Designing a minibinder against a bacterial DUF6471 domain

A valine near the end of a helix is the landmark of this site, with a glutamate and a lysine about one turn back. The target is a bacterial DUF6471 domain-containing protein, and the binder is an 89-residue helical miniprotein. Every structure and every mutational effect below was inferred from a prediction model, with nothing measured.

Target: MSQDWERKVKGMLKAELKRRDVTYQQLAEKLAVIGVSETPENIANKISRGRFSAVFLVQCLEVIGVTNVRLD

Starting binder: DDLLDALLRQVRGLRKYLSYMRKRRDDPRARRDWEEIVEIARRRLRSLEEEVEGSRGHEDYEIDEREFRRAKRVLEEIERLLREIEALQ

Structure prediction before any mutation:
Amino acid sequence: MSQDWERKVKGMLKAELKRRDVTYQQLAEKLAVIGVSETPENIANKISRGRFSAVFLVQCLEVIGVTNVRLD
Amino acid sequence: DDLLDALLRQVRGLRKYLSYMRKRRDDPRARRDWEEIVEIARRRLRSLEEEVEGSRGHEDYEIDEREFRRAKRVLEEIERLLREIEALQ
């Protein structure tokens, strides 16, 4: 059950990053200026595993300009 | 306490970005991201400003007067750093 939801969450984040042409390096830079310290390598690991907190997800969506998330 | 920590984390992030941009202000890649990075940082500053103001004036409020004054000083530092970053063209 949790693996299905982890796959869905990482898919959502990856899709938004791809749609906006944001690299993991760029994401790390955006997060840094709001006080969230993540290396591009750690970002890649978190996203690959789908094992990141809801807080991390919201921080990422915030800095790439996502205001709405569709669950369907 | 958590609020002051959030403010100081943004200070550290902006100092690092300012240092990076001073070395790379003629780099087309750095310049391409700059406007968006500044916008992100200013949006965060506005959110933190609202949180600091919201902490004030409650009877069992989240921060005392000394913490409020310190938070205000850190907000001023964040604004100063952003102005320095914005001045790099």

At the start, binder Leu14 and Tyr17 (helix 1) and Ile37, Ile40 and Ala41 (helix 2) surrounded that valine, target Val33. Mutations always refer to the binder, and each mutant was compared with the parent, meaning the best design up to that point.

1. With Q10I+R32I+E36W+R44I in place, predicted binding fell sharply. Binder Gln10 had hydrogen-bonded to the backbone of target Val33, and binder Glu36 had formed a salt bridge with target Lys30. Neither isoleucine nor tryptophan can do those jobs, a plausible cost, though the mutant could not be placed reliably.

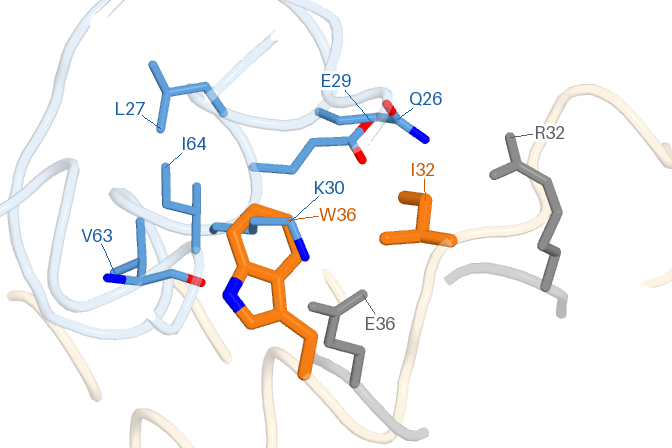
E36W and R32I overlaid on the parent's pose near target Gln26, Glu29 and Lys30, with old side chains gray, new ones orange and target residues blue. Throughout, dashed lines are the polar contacts of just the one model drawn; the text follows the consensus of the predictions, so the two can differ.

2. Once the binder took on Q10R+L14V+Y17E+I37V, its modelled engagement was badly impaired. All the replaced residues had touched target Val33. Shortening the aliphatic side chains and exchanging an aromatic ring for a charge probably stripped its nonpolar cover, but there was no trustworthy pose to check.

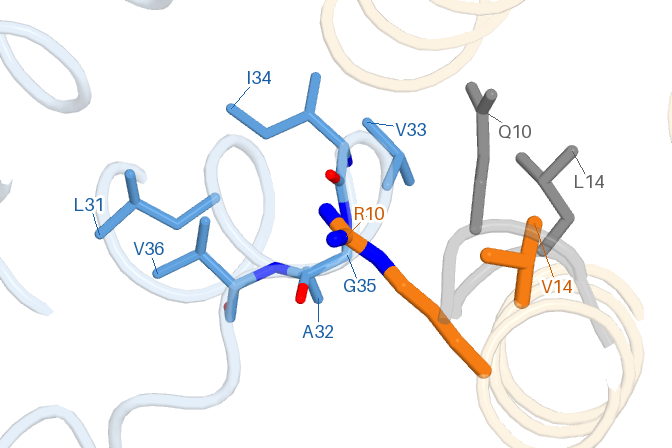
Q10R and L14V overlaid on the parent's pose, by target Val33, Ile34 and Gly35.

3. Y20K+I40L+A41W+R44V seemed strongly unfavorable to predicted binding, leaving the docking uncertain. On helix 2, Ile40 had rested against target Lys30, Val33 and Val63, and Ala41 against Val33. A tryptophan may simply not fit where an alanine sat so close, although the other mutations could have contributed.

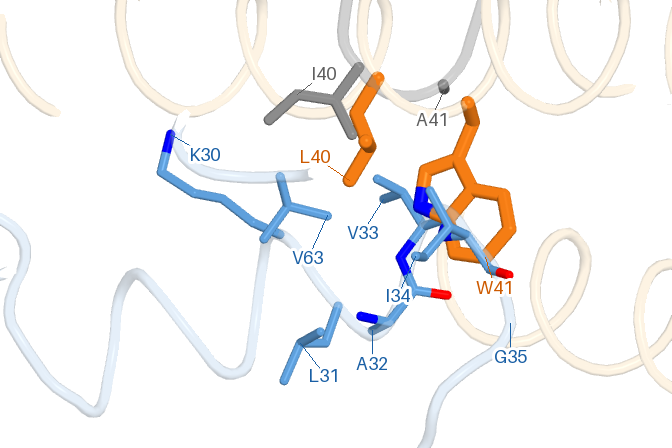
I40L and A41W overlaid on the parent's pose, by target Lys30, Val33 and Val63.

4. L14P+R32E+D33H+E36D sent computed binding far down, with no dependable pose. Proline disrupts helices, and here it replaced a helix 1 leucine touching target Val33. Aspartate also has less reach than the glutamate that paired with target Lys30. Either could have masked the effect of removing binder Asp33 from beside target Glu29.

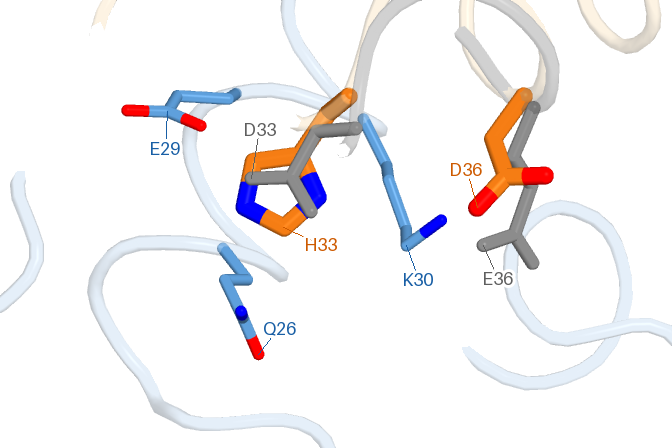
D33H and E36D with target Gln26, Glu29 and Lys30.

5. Given Q10Y+E36R+I37V+R43E, the binder was expected to engage far more weakly. Binder Glu36 had paired with target Lys30, and binder Arg43 with target Glu62. Reversing both charges would turn attraction into repulsion, a reasonable explanation for a mutant that never settled convincingly on the target.

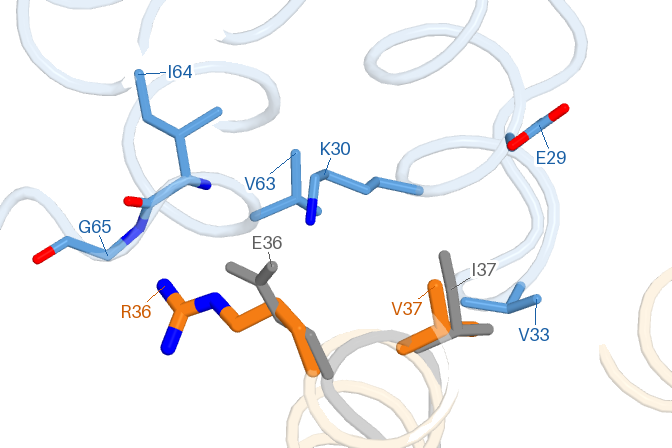
I37V and E36R overlaid on the parent's pose, near target Glu29, Lys30 and Val33.

6. D33H+W34N+V38I+S47E appeared highly favorable to predicted binding and became the parent. Binder Asp33 had sat near target Glu29, negative against negative. His33 instead hydrogen-bonded to Glu29 and lay against Gln26 and Lys30, while binder Tyr17 and Tyr20 also gained contact with Glu29. Binder positions 34 and 38 made no lasting contact before or after. Glu47 brought a like charge near target Glu62, and binder Arg43 lost its hydrogen bond to that residue's backbone. His33 was the likeliest source of the gain, but it was never tested alone.

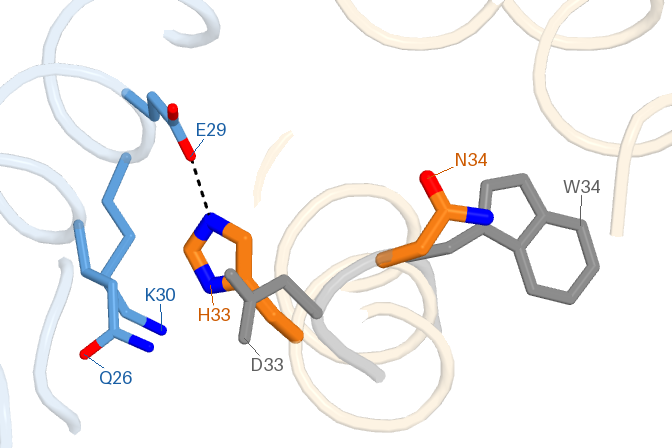
D33H and W34N with target Gln26, Glu29 and Lys30.

7. With Q10A+R44F, modelled binding dropped steeply. Ala10 only grazed target Val33 and Gly35, giving up glutamine's backbone hydrogen bond. Phe44 leaned on target Ile34 as the arginine had, while binder Ala41 lost contact with Val33. The bulky ring may have shifted helix 2, though its effect could not be separated from the lost bond.

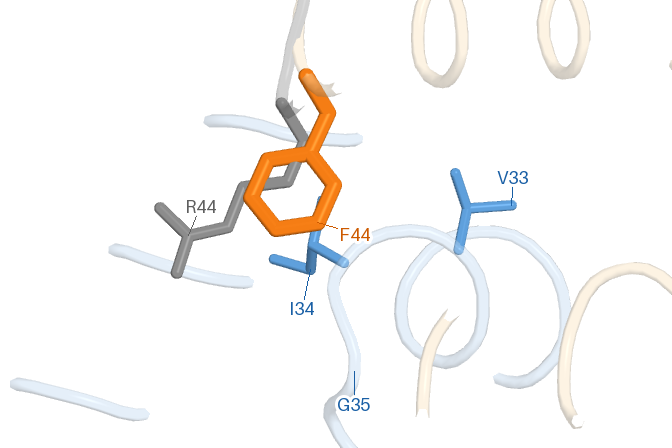
R44F with target Val33, Ile34 and Gly35.

8. Taking on Y20L+R24L+E36R+I40R severely impaired predicted engagement, and no reliable complex emerged. In the parent, Tyr20 touched target Glu29 and the loop residue Arg24 formed a salt bridge with it. Leucine cannot supply that charge. The new arginines also put positive charges by target Lys30, one of them in Ile40's largely nonpolar seat.

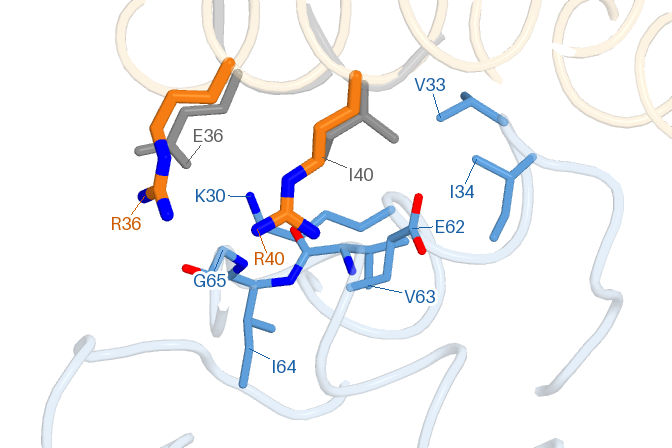
I40R and E36R overlaid on the parent's pose, near target Lys30, Val33 and Val63.

9. R44L+E47H looked unfavorable to computed binding, a clear but not drastic loss. The binder adopted a different pose, with Leu44 against target Trp5 instead of Ile34 and His47 brushing target Ser2 and Trp5. Because the whole arrangement changed, this said little about the value of removing the like charge near target Glu62.

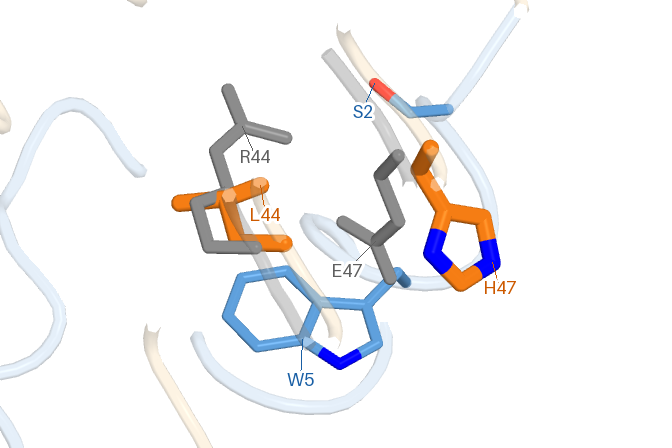
E47H and R44L by target Ser2 and Trp5, with the old binder overlaid on the new pose.

10. With R24H+I40H, predicted binding plunged and the pose became doubtful. A mostly neutral histidine is a poor substitute for Arg24 in the salt bridge with target Glu29. At binder position 40, a polar ring probably suited target Val33 and Val63 less well than isoleucine had.

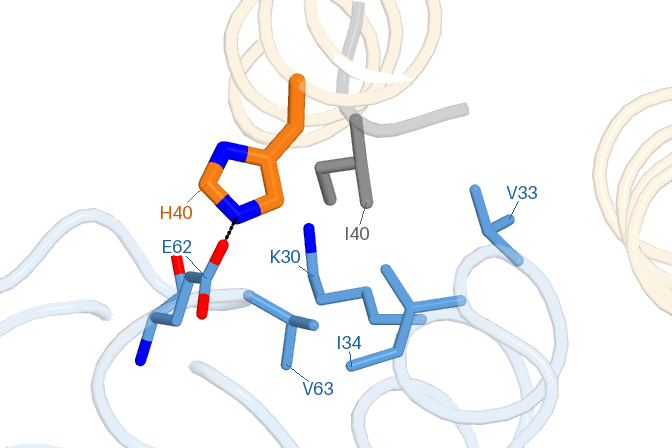
I40H with target Lys30, Val33, Ile34 and Val63.

11. When the binder carried R9Y+E36D, its expected engagement was greatly weakened, with no credible placement. Arg9 had lain against target Gly35, where a rigid ring might fit less easily. As in mutant 4, the shorter Asp36 may have struggled to reach target Lys30.

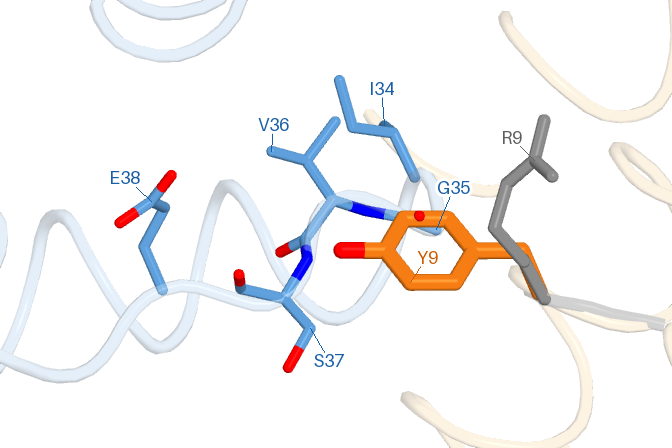
R9Y overlaid on the parent's pose, by target Ile34, Gly35 and Ser37.

12. I40V+A41V+R43K+R44K proved very unfavorable to modelled binding, conservative as it looked. It shrank Ile40 and enlarged Ala41, both against target Val33, and swapped the arginines by target Glu62 and Ile34 for lysines. Shape may matter as much as chemical class here, but the pose was too uncertain to tell.

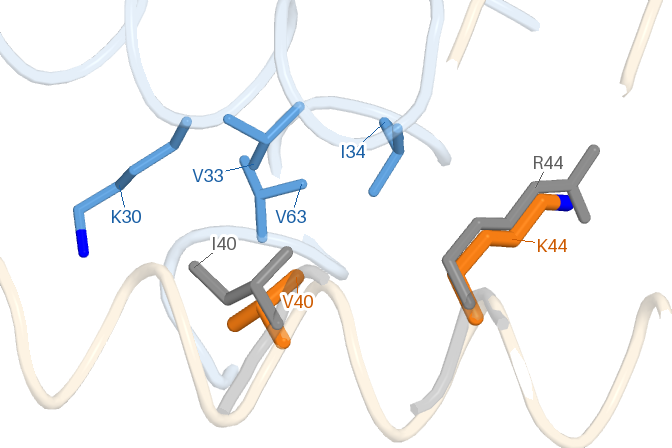
I40V and R44K overlaid on the parent's pose, near target Val33, Ile34 and Val63.

13. With R43W+R44N, computed binding declined, though not drastically. Trp43 lay against target Glu62, which the arginine had only skimmed, and Asn44 still touched target Ile34. Binder Glu47 even ceased to crowd Glu62. These contacts did not explain the loss.

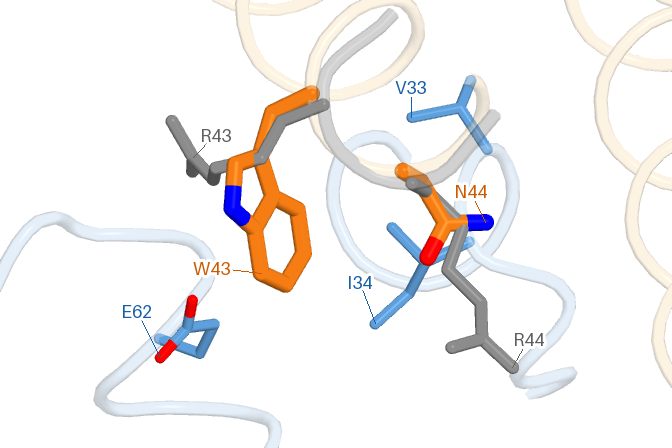
R44N and R43W with target Val33, Ile34 and Glu62.

14. Adopting R24N+E36M+I37L+A41F left predicted engagement heavily impaired and the docking unresolved. The salt bridges to target Glu29 and Lys30 both lost their binder partners. Phenylalanine at binder position 41 probably also crowded target Val33, as tryptophan may have in mutant 3.

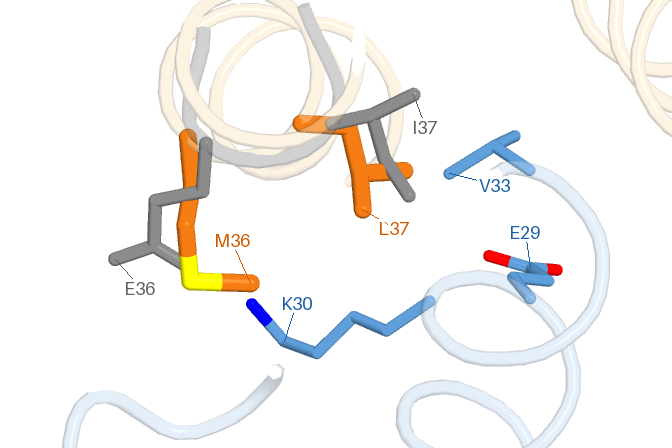
I37L and E36M overlaid on the parent's pose, near target Glu29, Lys30 and Val33.

15. I37V+R44H seemed strongly favorable to predicted binding and became the new parent. Val37 kept its contact with target Val33 but gave up isoleucine's contacts with Glu29 and Lys30. His44 still touched target Ile34 and added a hydrogen bond to its backbone, where carbonyls near a helix end are often available. That bond was an appealing explanation, but neither mutation was isolated. I37V had also appeared in mutants 2 and 5, so a mutation in a losing set need not be harmful everywhere.

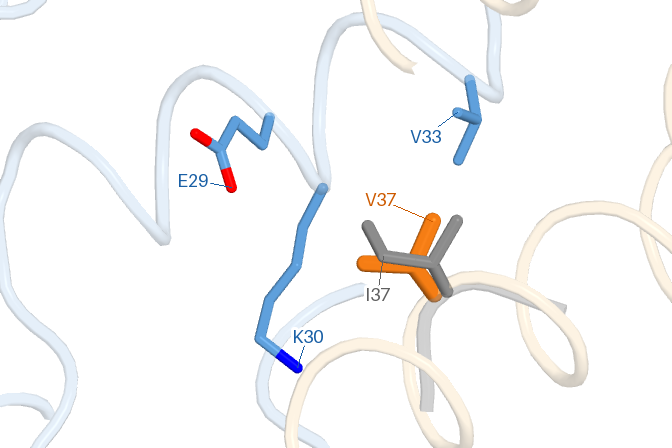
I37V with target Glu29, Lys30 and Val33.

16. With Q10S+G57N, modelled binding stayed about level, and the parent was kept. Ser10 made only glancing contact with target Val33 and Gly35, and binder loop position 57 stayed clear of the target. The backbone hydrogen bonds from binder positions 10 and 44 both disappeared. Neither therefore looked indispensable, which tempers the explanations offered for mutants 1, 7 and 15.

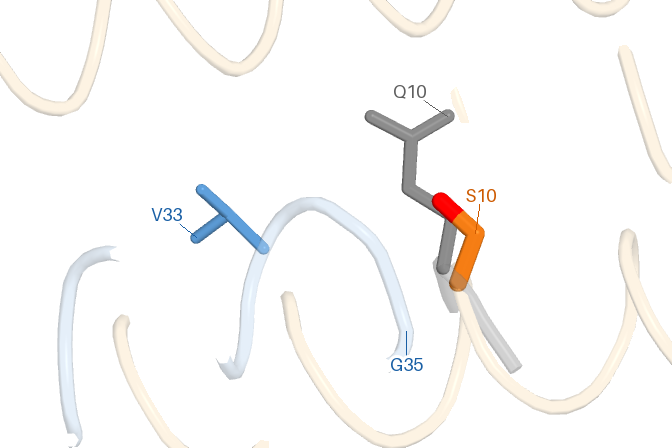
Q10S with target Val33 and Gly35.

17. With Q10A+R29K+I40L+A71G on board, the binder was predicted to engage far less well, without a secure pose. Binder Arg29 and Ala71 had no lasting target contact, though glycine could destabilize helix 3. Ala10 cannot make glutamine's hydrogen bond, but mutant 16 had tolerated losing it. That cast some suspicion on Leu40, whose different branching may fit poorly against target Lys30, Val33 and Val63.

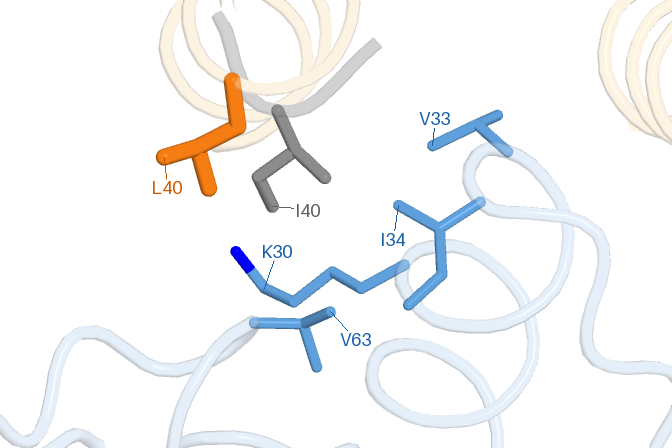
I40L overlaid on the parent's pose, near target Lys30, Val33 and Val63.

The best design overall was mutant 15, carrying D33H+W34N+I37V+V38I+R44H+S47E relative to the start. Its predicted binding was far better than the starting binder's, and its interface was modelled with confidence.

Final binder: DDLLDALLRQVRGLRKYLSYMRKRRDDPRARRHNEEVIEIARRHLRELEEEVEGSRGHEDYEIDEREFRRAKRVLEEIERLLREIEALQ

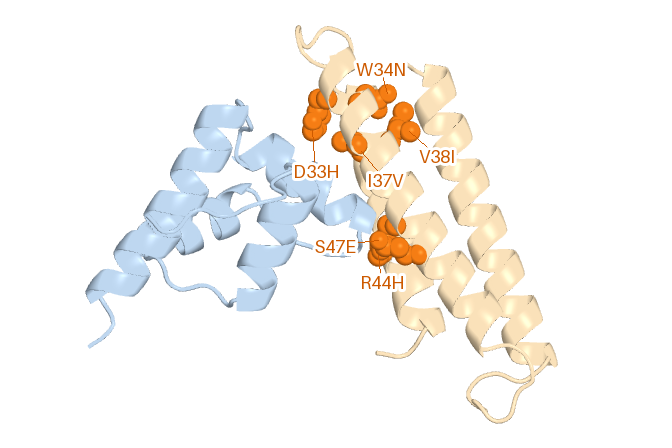
The whole final complex, with the target pale blue, the binder pale orange and side chains that differ from the start as orange spheres.

The predictions favor a close nonpolar fit around target Val33, supplied by binder Leu14, Tyr17, Val37, Ile40 and Ala41. Every mutant that changed Ile40 or enlarged Ala41 fared much worse, although always alongside other mutations.

Around that core, they favor complementary polar groups: binder His33 and Arg24 for target Glu29, with Tyr17 and Tyr20 alongside, and binder Glu36 for target Lys30. At the end of the target helix, binder Arg9 lies against Gly35, and histidine is the preferred residue at binder position 44 beside Ile34, at least together with Val37. Binder position 10 accepted serine as well as glutamine.

The models argue against an acid facing target Glu29, a positive charge or shorter acid facing Lys30, and bulk, charge or proline in the patch around Val33. Binder Glu47 remained near target Glu62 in the best design, so a like charge at that edge appears tolerable.